Client: How does an antibody grip a surface where arginines lie among aromatic rings and small polar groups? Burying charges is costly unless they find partners. My target is phosphoribosyl-AMP cyclohydrolase from Pseudomonadota.

Its sequence is: MSHDAGHVHGPTCGGTSDAGWLDRIRWDENGLVPAIAQDATSHRVLMMAWMNREALAETLRTGHAVYWSRSRQRLWRKGEESGNQQRVHEIRTDCDADVILLFIDQVGGVACHTGRESCFFRRLEGGRLGQGAAAAEAGARSSPAGGAGEVMTPSQAQPAPEPVWRDVDPVKVEPEKLYGASGVVHSHS

The starting antibody Fv is: VH: EVQLVESGGGLVQPGRSLRLSCTASGFTFTDFAISWVRQAPGKGLEWVAELDRISHEYHTEYAESVKGRFTISRDDSKSIVYLQMNSLRTEDTALYYCTRIPMLGTRGSTDENAKKAVWGKGTTVTVSS VL: DIQMTQSPSSVSASVGDRVTITCRASQSGGIQVNWYQQKPGKAPKLLIYAVSKLQSGVPSRFSGSGSGTDFTLTISSLQPEDFASYFCQQLSFSTSTFGGGTKVEME

Consultant: Every structure and binding outcome here is predicted from models of the complex, and none is measured. Numbering is sequential along each chain, and antibody residues are marked VH or VL. Each variant is compared with the current lead, initially your starting design.

Client: What does VH Tyr58Leu/His59Trp do?

Consultant: It is predicted to weaken binding. In CDR-H2, a phenol becomes aliphatic and its neighbor gains a larger ring. Neither this variant nor the start docks reliably, so contacts cannot say why.

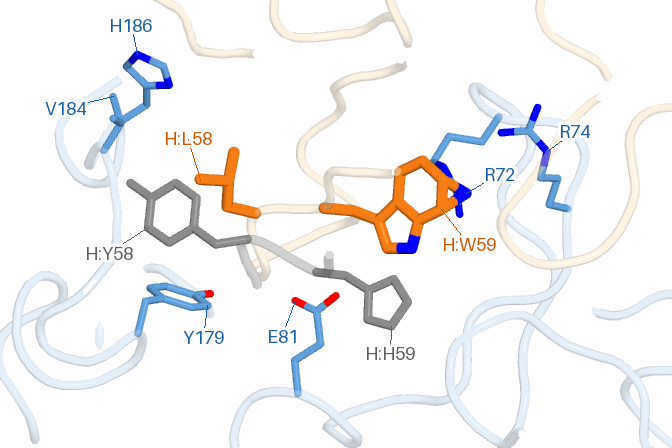
VH Tyr58Leu/His59Trp near target Arg72, Arg74 and Tyr179, with old side chains gray, new ones orange and target residues blue. Throughout, dashed lines are the polar contacts of just the one model drawn; the text goes by what most predictions agree on, which may be fewer bonds.

Client: And VH Tyr58Trp with VL Phe93Arg?

Consultant: Computed binding goes down. CDR-H2 gains bulk and CDR-L3 trades a ring for a positive charge, but the binding mode remains uncertain.

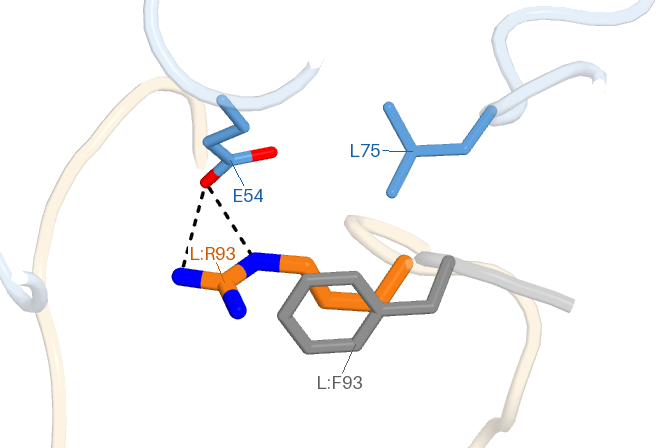
VL Phe93Arg with target Glu54 and Leu75.

Client: How about VH Ile54His/Ser55Thr?

Consultant: That pair is predicted to be harmful. It puts a polar ring and a branched alcohol into CDR-H2, with no trustworthy interface to interpret.

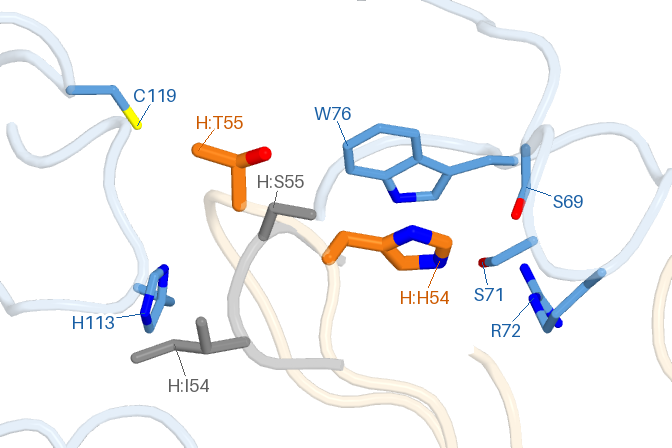
VH Ile54His/Ser55Thr near target Trp76 and His113, with the old binder overlaid on the new pose.

Client: What about VH His56Arg/Gly105Leu?

Consultant: It comes out behind in the prediction. Extra positive charge in CDR-H2 or lost flexibility in CDR-H3 might matter, though the placement is too doubtful to tell.

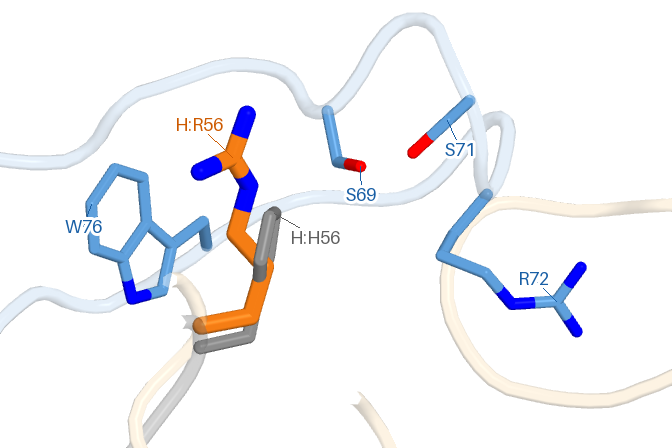
VH His56Arg with target Ser69, Ser71, Arg72 and Trp76.

Client: And VH Arg53Ser/Tyr58Lys?

Consultant: The combination is predicted to be deleterious. CDR-H2 sheds one positive charge, acquires another and loses a ring, still without settling on the target.

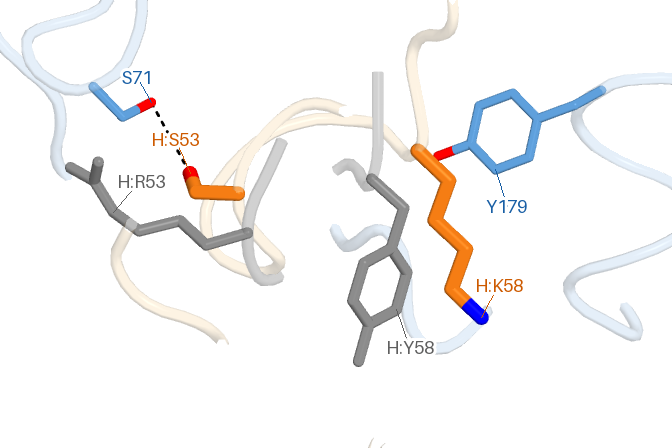
VH Arg53Ser/Tyr58Lys near target Ser71 and Tyr179, with the old binder superimposed.

Client: What happens with VH Glu57Trp/Tyr58Ile?

Consultant: Predicted binding falls. The loop loses an acid and becomes more hydrophobic, yet no dependable arrangement emerges.

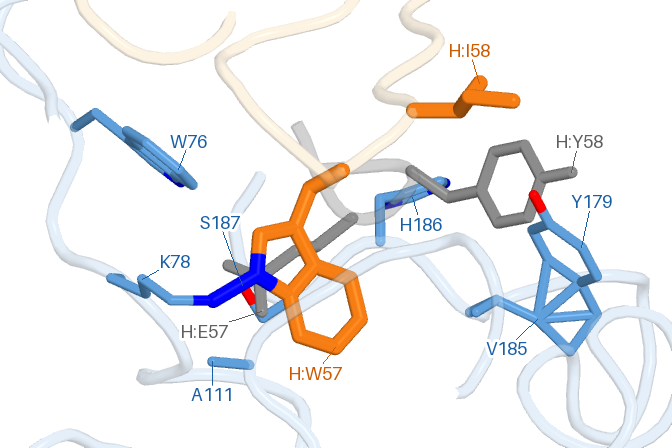
VH Glu57Trp/Tyr58Ile with target Trp76, Lys78 and Tyr179.

Client: And VH Ser55Gly/Ile101Arg?

Consultant: It is predicted to be harmful. Another arginine may suit this basic surface poorly, but without a credible docking that is conjecture.

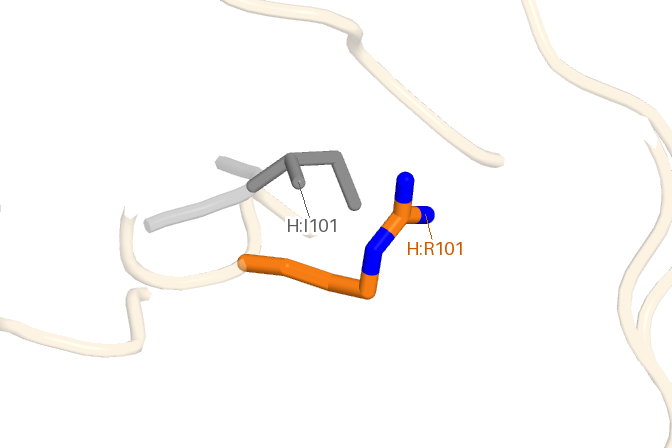
VH Ile101Arg, with the old binder overlaid and no target residue near enough to draw.

Client: How does VH Asp52Ile/Tyr58Arg fare?

Consultant: Computed binding drops. Both mutations shift CDR-H2 toward positive charge, although the contacts remain unresolved.

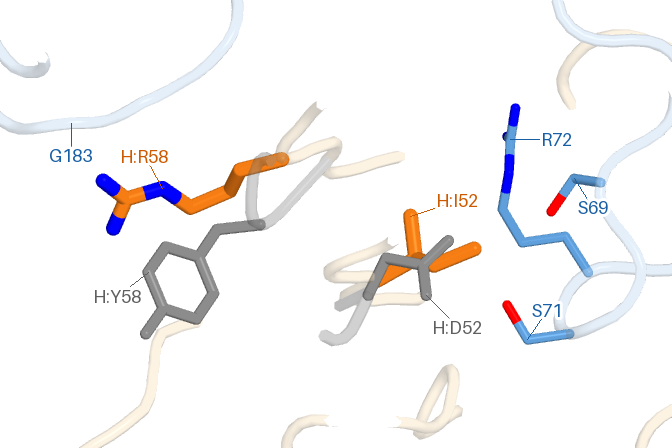
VH Asp52Ile/Tyr58Arg near target Ser69, Ser71 and Arg72, with the old binder superimposed.

Client: What about VH Ile101Trp/Arg107Trp?

Consultant: It trails the start in the prediction. These large rings in CDR-H3 yield no well-defined complex, leaving the cause open.

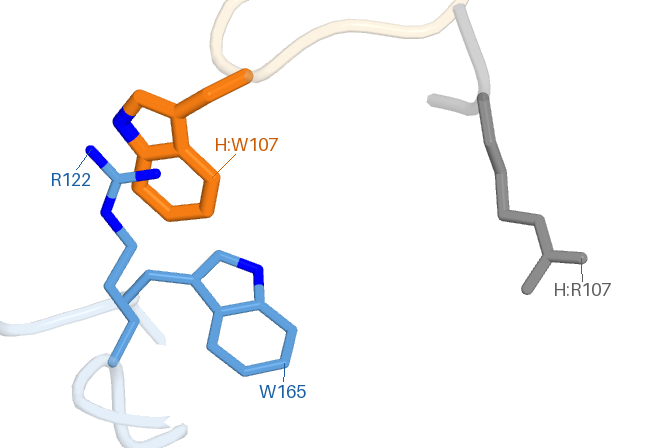
VH Arg107Trp near target Arg122 and Trp165, with the old binder overlaid.

Client: And VH Arg53Asn?

Consultant: It is predicted to strengthen binding greatly, and becomes the current lead. The antibody now has a definite placement, yet VH Asn53 in CDR-H2 makes no persistent target contact. I infer that removing a long, positive side chain relieves repulsion or crowding near the target's arginines. Serine also removes it, but that variant includes VH Tyr58Lys, which may mask a benefit.

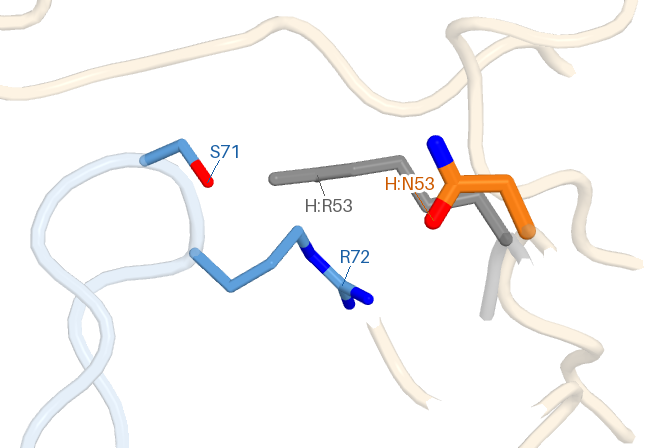
VH Arg53Asn with target Ser71 and Arg72.

Client: On that background, what does VH Tyr58Asp/Leu104Tyr do?

Consultant: Computed binding goes down sharply. In the current lead, VH Tyr58 rests against target Tyr179 and Val184, while VH Leu104 forms a main-chain hydrogen bond with the backbone of target Ser71. The variant no longer docks reliably. Aspartate may be a poor replacement for the packed ring, or tyrosine may crowd CDR-H3; the effects cannot be separated.

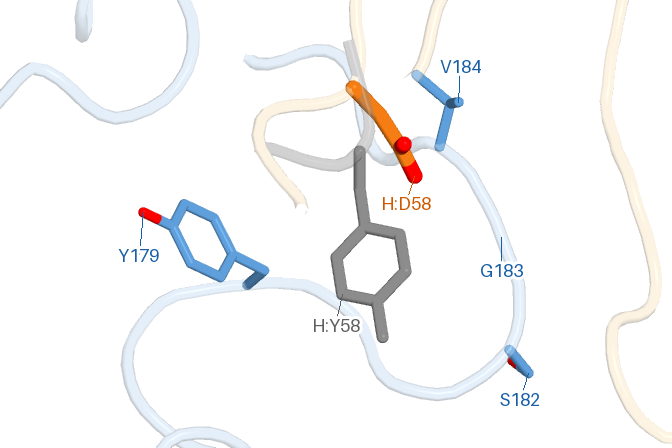
VH Tyr58Asp with target Tyr179 and Val184.

Client: And VH Ile101Tyr/Leu104Met?

Consultant: This pair is predicted to be beneficial, and both are carried forward. VH Ile101 lies against target Arg72, whereas tyrosine also reaches Gln73. VH Met104 contacts target Asn30, Trp68 and Arg70, and its backbone bond is to Arg70 rather than Ser71. A broad ring and a flexible thioether plausibly fit these long side chains well.

The whole antibody shifts, too. VH Ala33 meets target Ser71, VH Glu50 meets target Arg72, and VH Asp52 exchanges a salt bridge to target Arg74 for a hydrogen bond to Ser69. VH Ile54 leaves target Pro175, and VH His56 loses its hydrogen bond to target Ser69. Neither mutation can take sole credit.

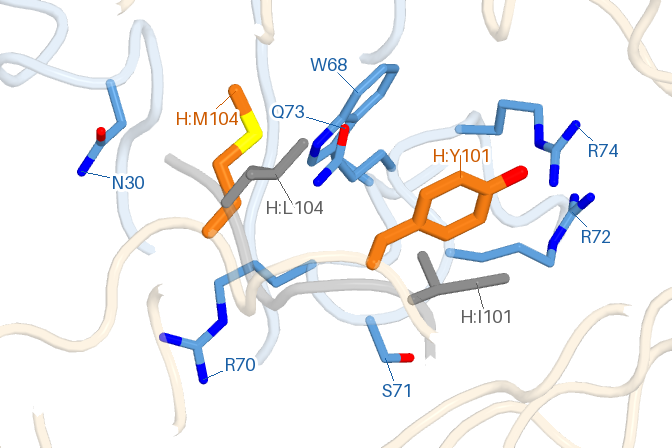
VH Ile101Tyr/Leu104Met near target Trp68, Arg70, Arg72 and Gln73, with the old binder overlaid.

Client: What about VH Leu51Trp/Ser55Val?

Consultant: It is predicted to be strongly deleterious. VH Leu51 has no stable target contact, and tryptophan only grazes target Ser182. Serine and valine at VH 55 both just brush target Trp76 and His113. These contacts do not explain the loss; the added bulk may distort CDR-H2.

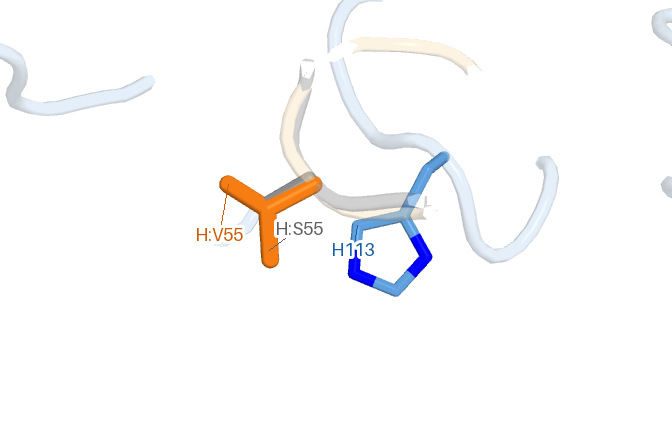
VH Ser55Val with target His113.

Client: And VH His56Tyr with VL Ser94Gly?

Consultant: The pair is predicted to be about neutral, so the current lead stays. Tyrosine keeps histidine's packing against target Ser69 and Trp76, hydrogen-bonds to the target Arg70 backbone, and bonds through its own backbone to Trp76. VL Gly94 makes backbone hydrogen bonds to target Arg72 and Arg74, which serine scarcely reaches. However, VH Arg107 approaches the like-charged target Arg70, and VH Glu57 loses its packing against target Lys78, perhaps cancelling the gains.

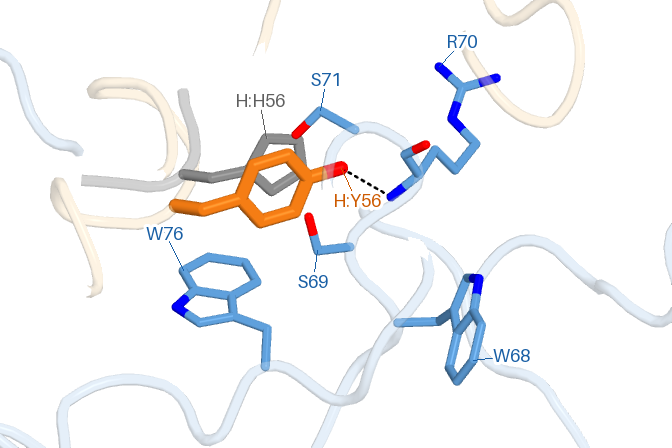
VH His56Tyr with target Ser69, Arg70 and Trp76.

Client: How does VL Ile31Asn/Phe93Tyr fare?

Consultant: It comes out ahead in the prediction and becomes the current lead. Neither residue at VL 31 holds a target contact. VL Phe93 only skims target Arg74, whereas tyrosine lies against target Leu75 and Arg77, hydrogen-bonds to Glu80 and offers its backbone to Arg72. The VL Ser92 backbone also bonds to target Arg74, although VH Asp52 loses a salt bridge with target Arg72. The new hydroxyl plausibly anchors the ring, but no variant isolates its contribution.

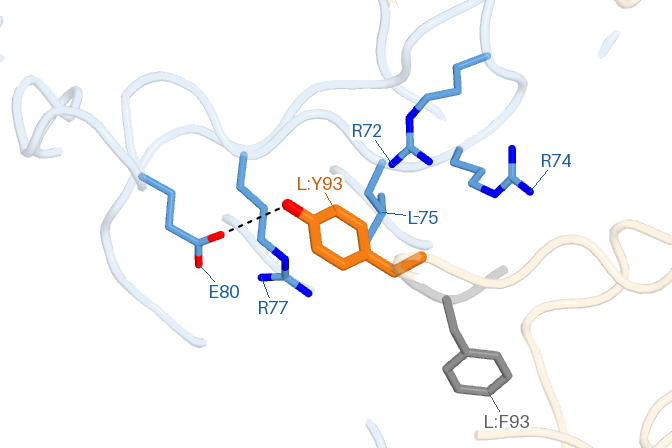
VL Phe93Tyr with target Arg72, Leu75, Arg77 and Glu80.

Client: What does VH Gly105Asp/Thr106Ile do?

Consultant: It is predicted to weaken binding. VH 105 stays peripheral, brushing target Asn30 and Arg70 as glycine, and Glu29 and Asn30 as aspartate. VH 106 goes from grazing target Arg70 to packing against target Trp50. Meanwhile VH Met104 gains target Asn30 but loses its backbone bond to Arg70 and its contact with Gln73. Disturbing that neighbor may cost more than the new packing returns.

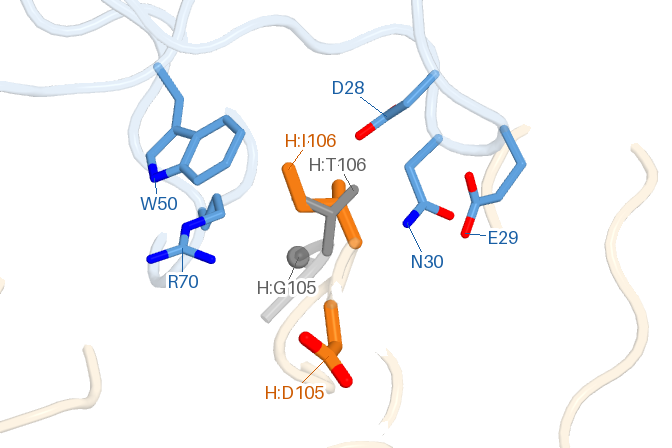
VH Gly105Asp/Thr106Ile with target Glu29, Asn30, Trp50 and Arg70.

Client: And VH Glu57Pro with VL Asn34His?

Consultant: Computed binding goes down. VH Glu57 hydrogen-bonds to target Trp76 and the Gly79 backbone while lying against Trp76, Lys78 and Tyr179. Proline, lacking the carboxylate, keeps only the Tyr179 contact. VL His34 bonds to target Gln73, which asparagine hardly reaches. Elsewhere VH Asp52 regains its salt bridge to target Arg72, and VH Ser73 and VH Arg74 engage target Gly183, but VH Met104 loses its backbone bond to target Arg70 and its packing against Gln73. The losses apparently dominate.

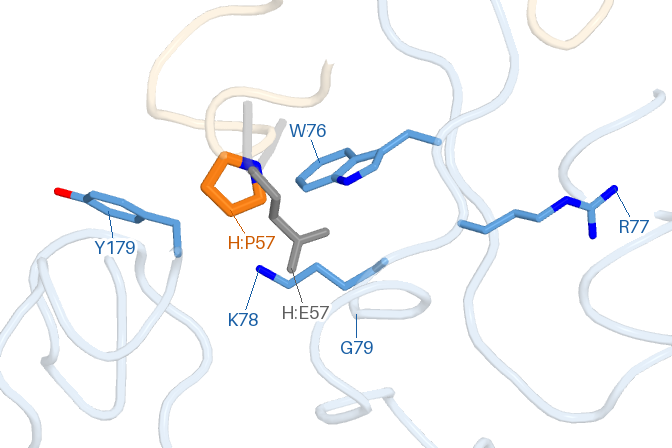
VH Glu57Pro with target Trp76, Lys78, Gly79 and Tyr179.

Client: Which design ranks highest overall?

Consultant: The one carrying VH Arg53Asn/Ile101Tyr/Leu104Met and VL Ile31Asn/Phe93Tyr. Its predicted binding is far better than the start's, with a confidently modeled interface.

Its sequence is: VH: EVQLVESGGGLVQPGRSLRLSCTASGFTFTDFAISWVRQAPGKGLEWVAELDNISHEYHTEYAESVKGRFTISRDDSKSIVYLQMNSLRTEDTALYYCTRYPMMGTRGSTDENAKKAVWGKGTTVTVSS VL: DIQMTQSPSSVSASVGDRVTITCRASQSGGNQVNWYQQKPGKAPKLLIYAVSKLQSGVPSRFSGSGSGTDFTLTISSLQPEDFASYFCQQLSYSTSTFGGGTKVEME

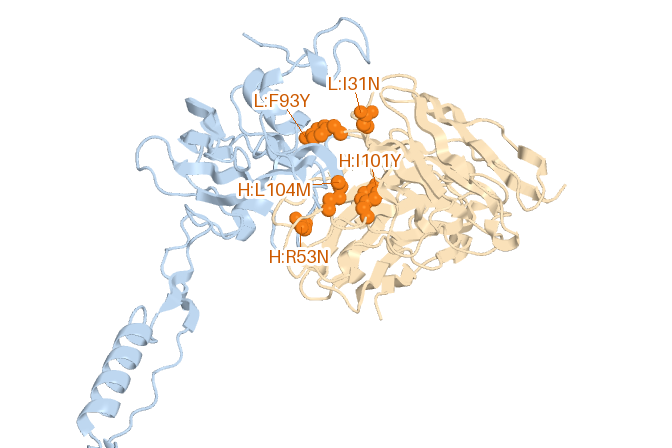
The whole final complex, with the target pale blue, the binder pale orange and side chains that differ from the start as orange spheres.

Client: What does this target want from a binder?

Consultant: The predictions favor acids, rings and backbone hydrogen bonds around target Ser69 through Glu80. VH Glu50 pairs with target Arg72 and Arg74, VH Asp52 bonds to target Ser69 and Ser71, and VH Glu57 holds target Trp76 and Gly79. Tyrosine fits at VH 101 against target Arg72 and Gln73, at VL 93 beside target Leu75, Arg77 and Glu80, and at VH 58 against target Tyr179. Flexible VH Met104 lies along target Arg70, the CDR-L3 backbone engages target Arg72 and Arg74, and neutral asparagine is preferred to arginine at VH 53.

They argue against adding positive charge, replacing VH Tyr58 or VH Glu57, enlarging VH 51 and 55, and disturbing the backbone bond at VH 104. These cautions come from paired mutations, so each is tentative for any single position.